# Tuning a minibinder for 6-carboxy-5,6,7,8-tetrahydropterin synthase

The target is bacterial 6-carboxy-5,6,7,8-tetrahydropterin synthase: MICISKTFEFCASHRLARQDWSEQKNADVFGKCTNVHGHNYRLEVSVSGPFQPETQMVMDASLLDSIVQENVIQELDHKHLNSDVPWLQDHIPTVEIILECIWKRLEGSIEQSGNGARLERLVLHETSRIFATRTRD

The starting design is a 79-residue minibinder: GNNRLYITEEDLRKIALIAMEFFDEFDIELDEEDLNKPTLYYYNEDDDDDFDFEDLAALYYENGFDVVKGEGELYIRLR

Co-folded model of the target and the binder:
Amino acid sequence: MICISKTFEFCASHRLARQDWSEQKNADVFGKCTNVHGHNYRLEVSVSGPFQPETQMVMDASLLDSIVQENVIQELDHKHLNSDVPWLQDHIPTVEIILECIWKRLEGSIEQSGNGARLERLVLHETSRIFATRTRD
Amino acid sequence: GNNRLYITEEDLRKIALIAMEFFDEFDIELDEEDLNKPTLYYYNEDDDDDFDFEDLAALYYENGFDVVKGEGELYIRLR
């Protein structure tokens, strides 16, 4: 299976907390992650599909850039994730949940680009050593 | 202003948004005994102190905060 992949960066702040818990319980469960803290995130997006007949590309990289920038990066970059991103408000913004929500936002837009292109894999790095991965089922 | 009792969630958001302009990573910790005394711990990959403190301090001042630089940390207070 052949994928085309591109990487994207954004910075954001977040805290891991439940609003229905006391500050002490959040500190007991999440430790220092319940403090407001920030990261430079790196997102890898991989798309699979048949080669387009005329170009022999899986997907135009400029179109992939536009889809990811408009649907994800512009909404996350320089934001406080807990309050500034409507599609994250009902969640604890862990790296895993952020990744899952990104998948849901990109899946349709990539499929609608035509020619059988599909979202195949996402990797979201929260730090150089901590990342989450999702692949197409 | 001078009628504020403690750092709010909106204050922490503002502190974080400014910090994003200068640091690769940061963590804002509140003193358990004095919730008006956030300490911001910062990290940059090559040199943690590779940033313009005067520019940072000006941005915090414009947003209602005084800041004092420590070693790898900032002490941020309501103005």
């Amino acid at each position: 299976m052949i994928c085309i992949s591109k990487t994207f960066e954004f910075c954001a702040s977040h805290r891991l907390a439940r609003q229905d818990w006391s500050e002490q319980k959040n500190a007991d469960v999440f430790g220092k992650c319940t403090n407001v803290h920030g990261h430079n995130y790196r997102l890898e997006v991989s798309v699979s599909g048949p080669f387009q007949p005329e170009t022999q590309m899986v997907m135009d990289a400029s179109l992939l850039d536009s889809i990811v920038q408009e649907n994800v990066i512009q909404e996350l970059d320089h934001k406080h994730l807990n309050s500034d991103v409507p599609w994250l408000q009902d969640h604890i913004p862990t790296v895993e949940i952020i990744l899952e929500c990104i998948w849901k936002r990109l899946e349709g837009s990539i499929e609608q680009s035509g020619n059988g292109a599909r979202l195949e894999r996402l990797v979201l790095h929260e730090t150089s050593r901590i990342f989450a991965t999702r692949t197409r089922d | 202003g001078n009628n504020r009792l403690y750092i709010t969630e909106e204050d922490l958001r503002k502190i974080a948004l400014i910090a994003m302009e200068f640091f690769d990573e940061f963590d804002i910790e509140l003193d358990e005994e004095d919730l008006n005394k956030p300490t911001l711990y910062y990290y940059n990959e090559d040199d943690d102190d590779d940033f313009d403190f005067e520019d940072l301090a000006a941005l915090y001042y414009e947003n209602g905060f005084d800041v004092v630089k420590g070693e790898g940390e900032l002490y941020i207070r309501l103005r």

The site combines target strand residues C11 to S13 and H37 to N40 with loops carrying target V36, H78 to H80 and D84. The binder's first helix lays L12, R13, L17 and M20 across this surface, while its first strand pairs with the target backbone through D24, F26 and I28.

Every structure here, and every judgment that binding rises, falls or holds, is computed rather than measured. Each candidate is built from, and compared with, the incumbent, the best design so far. Residues belong to the binder unless marked as the target's.

## 1. L12Y

Does the L12Y replacement enhance binding to the target?

Result: No, it is predicted to reduce binding.

In the first helix, L12 makes a hydrophobic contact with target V36. With the larger, more polar tyrosine, the binder has no reliable pose, so there are no new contacts to explain the loss. The starting design stays.

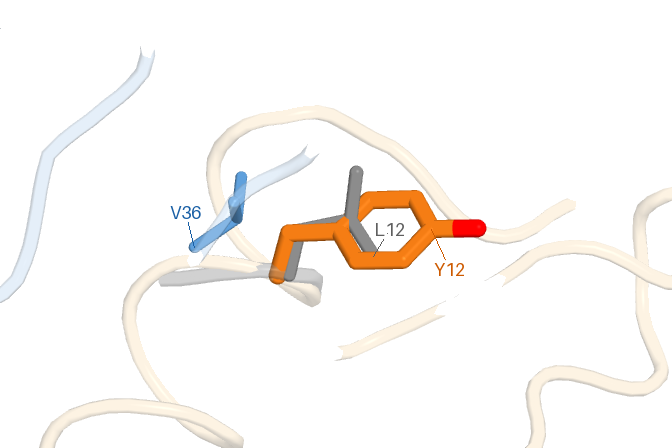
L12Y beside target V36, with the old side chain in gray, the new one in orange and target residues in blue. Throughout, dashed lines are the polar contacts of just the one model drawn; only those that persist from model to model count as bonds in the text.

## 2. E25V

Is E25V likely to improve, impair or maintain binding?

Result: It likely impairs binding, as modelled.

E25, in the first strand, only grazes target G38, H39 and T127. Yet trading its charged side chain for a short hydrophobic one leaves the binder's placement uncertain. Such light contacts do not explain why.

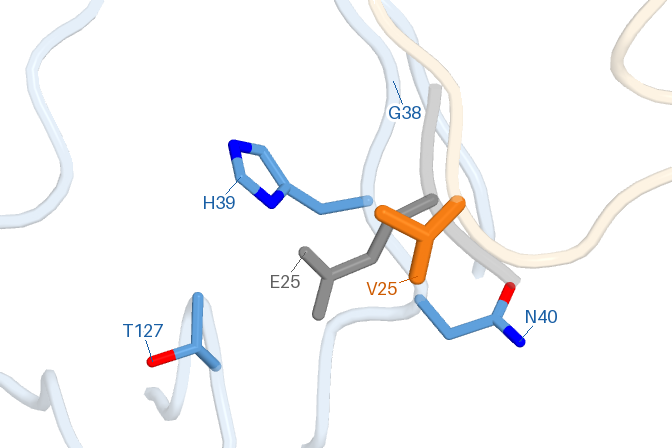
E25V with target G38, H39, N40 and T127.

## 3. R13T, A16L and M20W

What is the verdict on R13T, A16L and M20W together?

Result: Strongly detrimental to predicted binding.

All three sit in the first helix. R13 rests on target H80 and forms a salt bridge with target D84, A16 skims target S13 and V36, and M20 nestles against target C11, A12, S13 and H78. The candidate finds no convincing pose. Lost charge or added bulk could be responsible, but their effects cannot be separated.

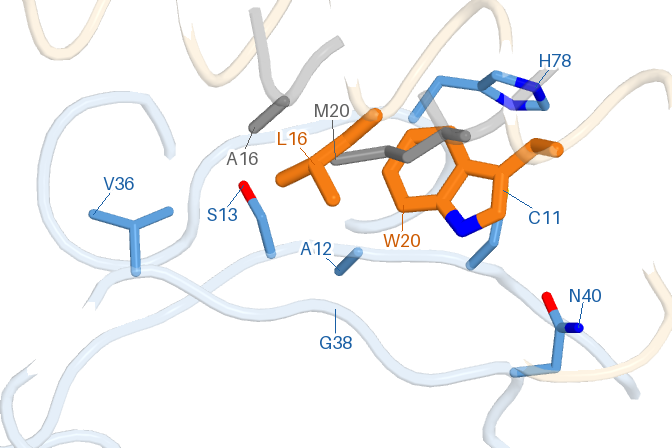
M20W and A16L with target C11, A12, S13, V36, G38, N40 and H78.

## 4. L17W, M20Y and I28N

If the binder carried L17W, M20Y and I28N, would its binding get stronger?

Result: No, it is expected to weaken greatly.

In the incumbent's helix, L17 leans on target K79, and M20 on the patch around target A12. In the strand, I28 meets target V36 through both packing and a backbone hydrogen bond. The candidate cannot be placed with confidence. The aromatic rings may crowd the helix face, or asparagine may be a poor partner for valine.

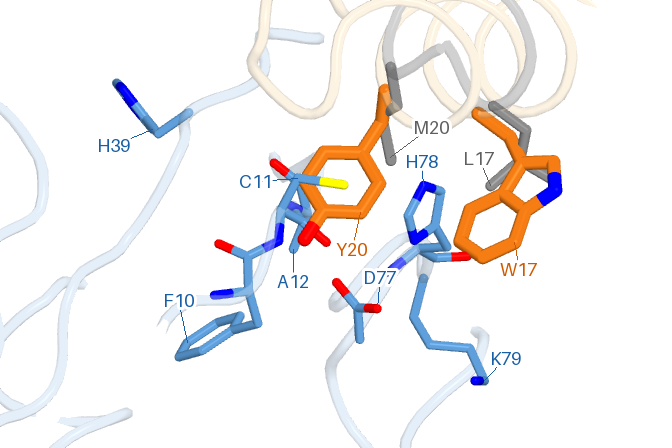
M20Y and L17W, laid onto the earlier design's pose, with target F10, C11, A12, H39, D77, H78 and K79.

## 5. D27S

Does the D27S variant enhance binding?

Result: Yes, it enhances predicted binding and becomes the incumbent.

Strand residue D27 presses against target H37, whereas serine only brushes target N35, V36 and H37. No firm contact appears, so the benefit may come from removing a charge that is costly to shield from water.

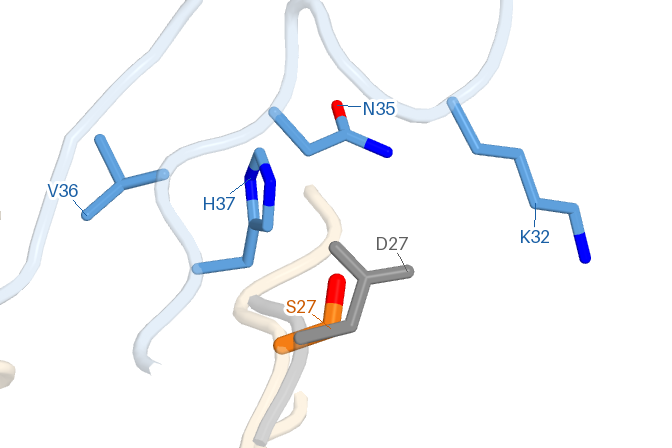
D27S with target K32, N35, V36 and H37.

## 6. D24E

Should we expect D24E to improve, impair or maintain binding?

Result: It is expected to maintain binding, and the incumbent stays.

Strand residue D24 hydrogen-bonds to target N40, and glutamate holds the same partner backbone to backbone. Its extra methylene appears to buy nothing.

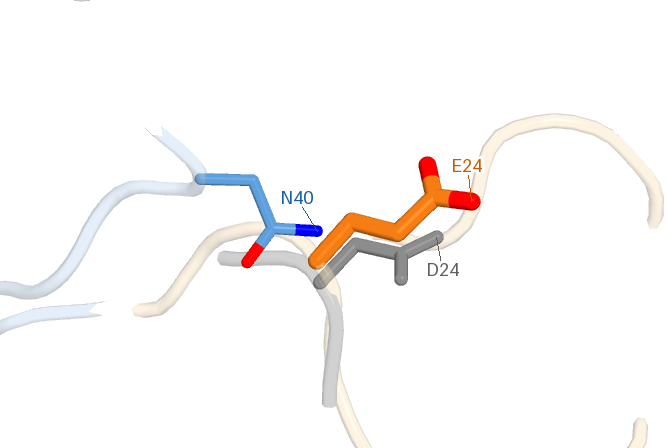
D24E beside target N40.

## 7. D24H

What is the verdict on D24H?

Result: Beneficial, by prediction, so H24 joins S27 in the incumbent.

In place of aspartate's hydrogen bond to target N40, histidine shows backbone pairing with that residue. Glutamate does the same without any gain, so the contacts do not account for the improvement.

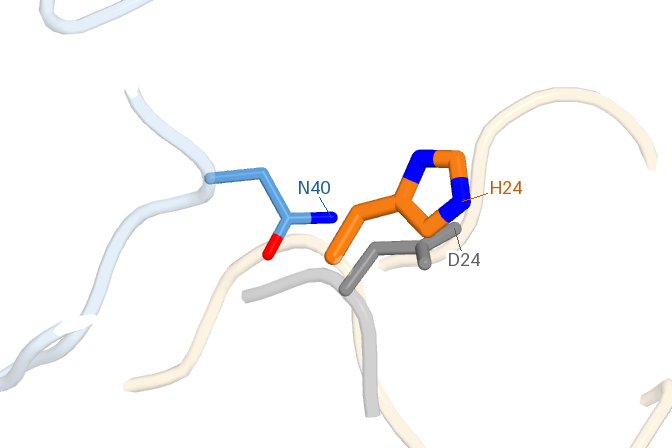
D24H beside target N40.

## 8. L12Y, R13A and F26H

Would a binder carrying L12Y, R13A and F26H hold the target more tightly?

Result: No, its modelled binding weakens instead.

Y12 keeps leucine's contact with target V36. A13 still touches target H80 but loses the salt bridge to target D84. In the strand, F26 lies against target H37 and G38 and pairs with the glycine's backbone, while H26 makes no lasting contact. The pose also changes. Either lost anchor could plausibly contribute.

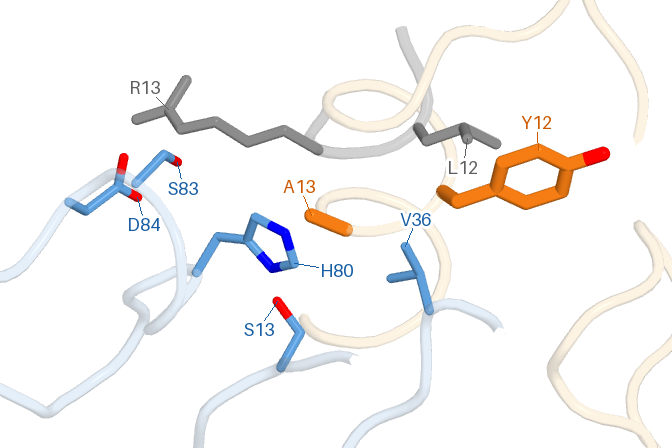
R13A and L12Y with target S13, V36, H80, S83 and D84.

## 9. S27H

Does S27H enhance binding to the target?

Result: No, it sharply reduces predicted binding.

Serine's light touch on target N35, V36 and H37 gives way to histidine packed against target H37. Aspartate also packs there and also trails serine, suggesting that this contact alone is no asset. The ring may be too bulky for this strand position.

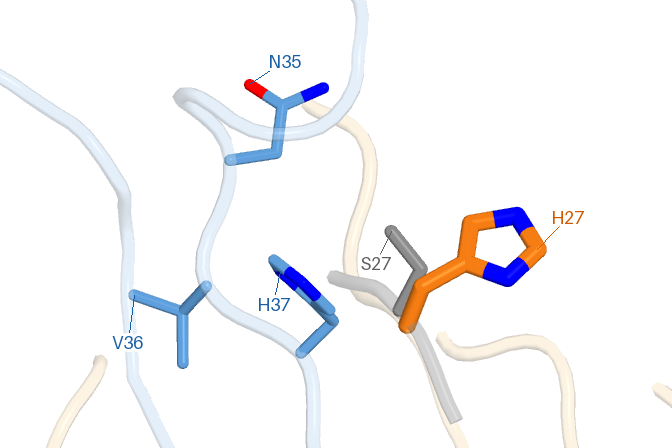
S27H with target N35, V36 and H37.

## 10. M20L

Is M20L likely to improve, impair or maintain binding?

Result: It likely improves binding, as computed, and is carried forward.

Leucine keeps methionine's contacts with target C11, A12 and H78 but gives up target S13. Elsewhere, L17 now reaches target H80, and H24 gains a hydrogen bond to target N40. A shorter, less flexible hydrophobic side chain may seat the helix better.

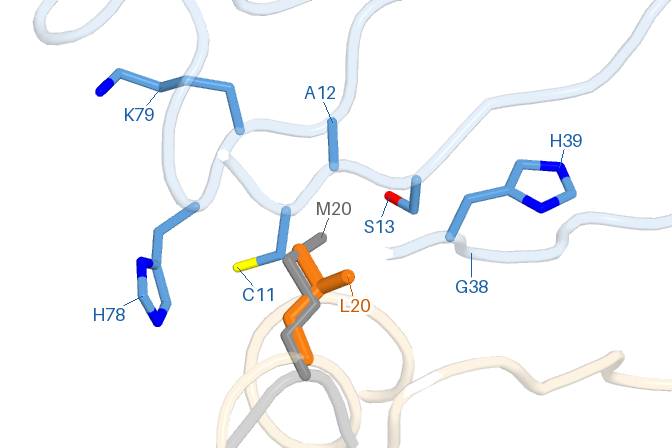
M20L with target C11, A12, S13, G38, H39, H78 and K79.

## 11. L20N

What is the verdict on L20N?

Result: Highly detrimental to computed binding.

Asparagine still meets target C11 and A12 but loses target H78, and the hydrogen bond H24 just gained to target N40 disappears. Because asparagine is close to leucine in size, its polarity is the likely problem: a buried amide needs partners to replace water.

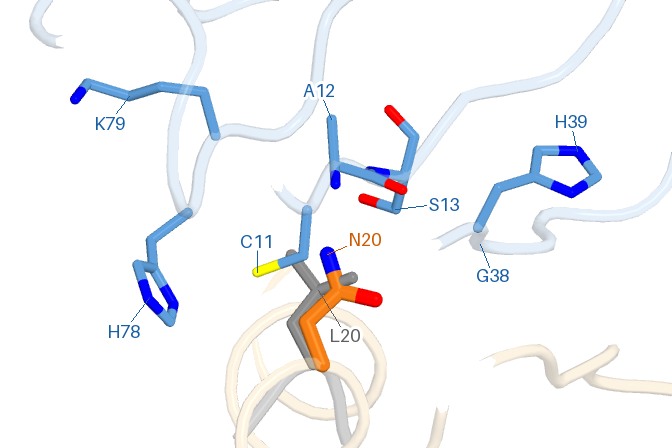
L20N with target C11, A12, S13, G38, H39, H78 and K79.

## 12. E21D, S27N and L30P

If the binder carried E21D, S27N and L30P, would its binding get stronger?

Result: Yes, it is predicted to strengthen, and all three replacements enter the incumbent.

In the helix, E21 hardly reaches target H78, while the shorter D21 hydrogen-bonds to it. Where serine only brushes the surface, N27 hydrogen-bonds to target N35 and the backbone of target K32, and packs against target N35 and H37. Loop residue 30 goes from no stable contact to grazing target N35.

H24 gives up its added hydrogen bond to target N40. The new polar contacts may outweigh that loss, though no single replacement can take the credit.

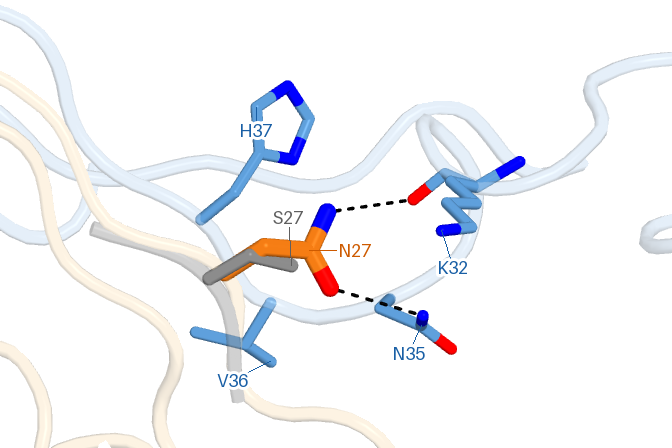
S27N with target K32, N35, V36 and H37.

## 13. H24D

Does H24D, a return to the starting residue, enhance binding?

Result: No, predicted binding is essentially unaltered, so H24 stays.

Both residues pair with the backbone of target N40, and aspartate trades histidine's packing there for a hydrogen bond. Histidine's earlier advantage seems to depend on the surrounding sequence.

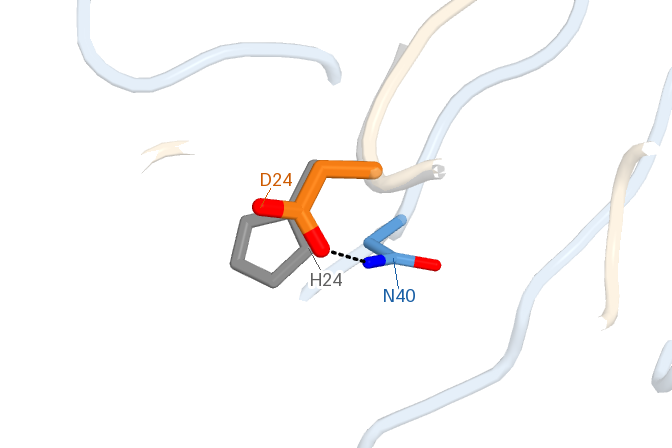
H24D beside target N40.

## 14. L12Y

On the current incumbent, is L12Y likely to improve, impair or maintain binding?

Result: It likely maintains binding, as modelled, and L12 stays.

Tyrosine rests on target V36 just as leucine does. The same replacement hurts the starting design, so perhaps the interface is now secure enough elsewhere to tolerate it.

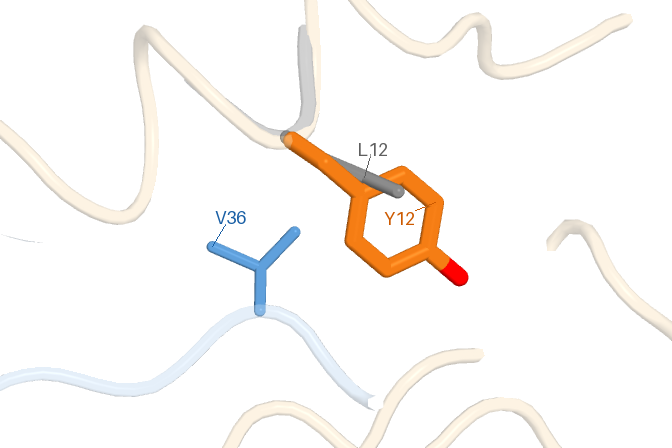
L12Y beside target V36.

## 15. L5T

What is the verdict on L5T?

Result: Neutral for predicted binding, and it is not kept.

Position 5 lies in a loop before the first helix. Neither leucine nor the smaller, polar threonine makes consistent contact with the target, which probably explains the indifference.

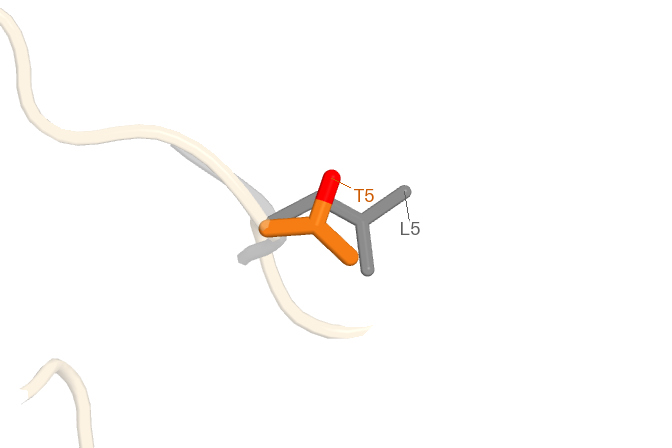
L5T, with no target residue close enough to draw.

## 16. H24E

Would binding get stronger if the binder carried H24E?

Result: No, it is expected to stay about the same, leaving the incumbent in place.

Glutamate reproduces histidine's packing and backbone hydrogen bond with target N40. With histidine, aspartate and glutamate now comparable, the backbone seems to do most of the work here.

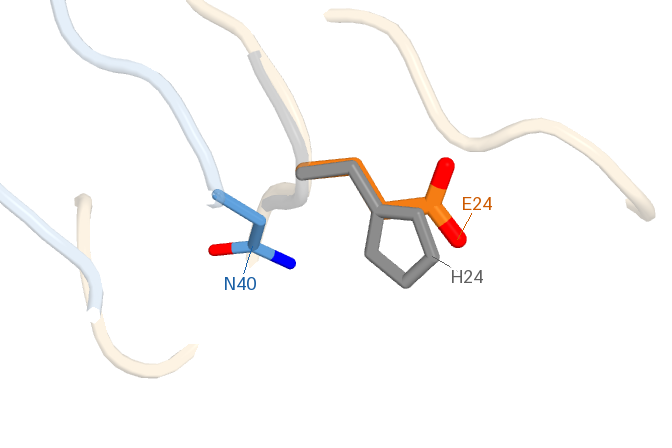
H24E beside target N40.

## 17. L20F

Does the L20F variant enhance binding?

Result: No, it greatly reduces modelled binding.

Phenylalanine keeps leucine's contacts and adds target S13 and G38. E9 also gains a hydrogen bond to target H80, and E29 settles against target K32. However, L17 leaves target H80, D21 loses its hydrogen bond to target H78, and N27 loses its bond to the backbone of target K32. The ring may nudge the binder away from more valuable interactions.

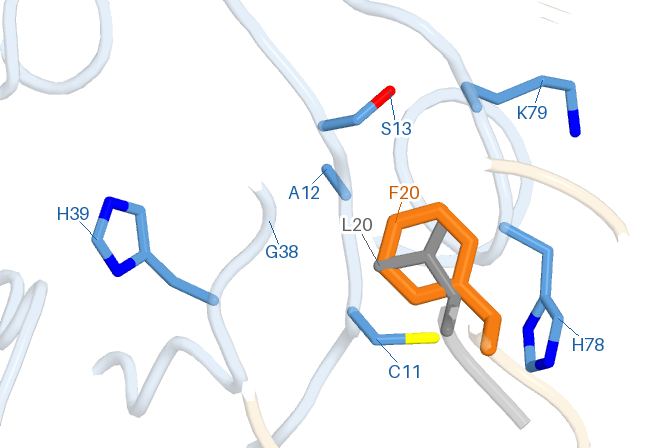
L20F with target C11, A12, S13, G38, H39, H78 and K79.

## What this target wants from a binder

The best design overall is candidate 12, which carries M20L, E21D, D24H, D27N and L30P relative to the start. Its predicted binding is far better than the starting design's, and its interface is modelled with confidence.

Its sequence is: GNNRLYITEEDLRKIALIALDFFHEFNIEPDEEDLNKPTLYYYNEDDDDDFDFEDLAALYYENGFDVVKGEGELYIRLR

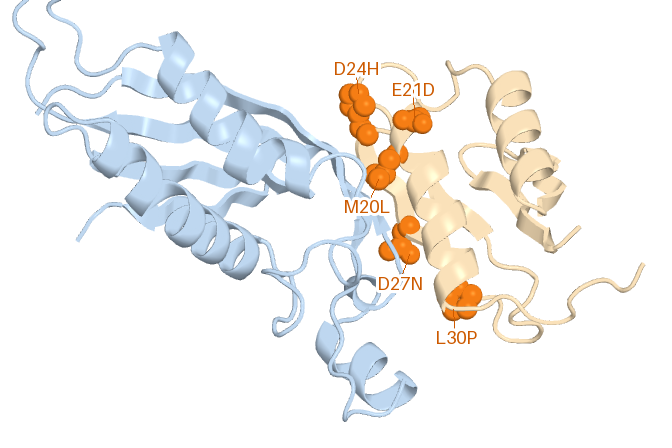
The whole final complex, with the target in pale blue, the binder in pale orange and the side chains that differ from the start as orange spheres.

In the helix, the predictions favor a medium-sized aliphatic side chain at position 20, against target C11, A12 and H78. Leucine beats methionine, while polar asparagine and bulky phenylalanine fare far worse. Around it, the favored design has leucines at 12 and 17 for packing, R13 for the salt bridge to target D84, and D21 for a hydrogen bond to target H78.

In the strand, they favor backbone pairing from positions 24, 26 and 28 to target N40, G38 and V36. Position 24 accepts histidine or either acid in the final setting, while 26 and 28 remain hydrophobic. Position 27 does best with a compact, uncharged polar residue, and E25 rests on target T127.

The predictions argue against aromatic rings at 20, histidine at 27 and valine at 25. Candidates that give up R13, L17, F26 or I28 also do worse, although those residues change only in combinations, so their individual importance remains an inference.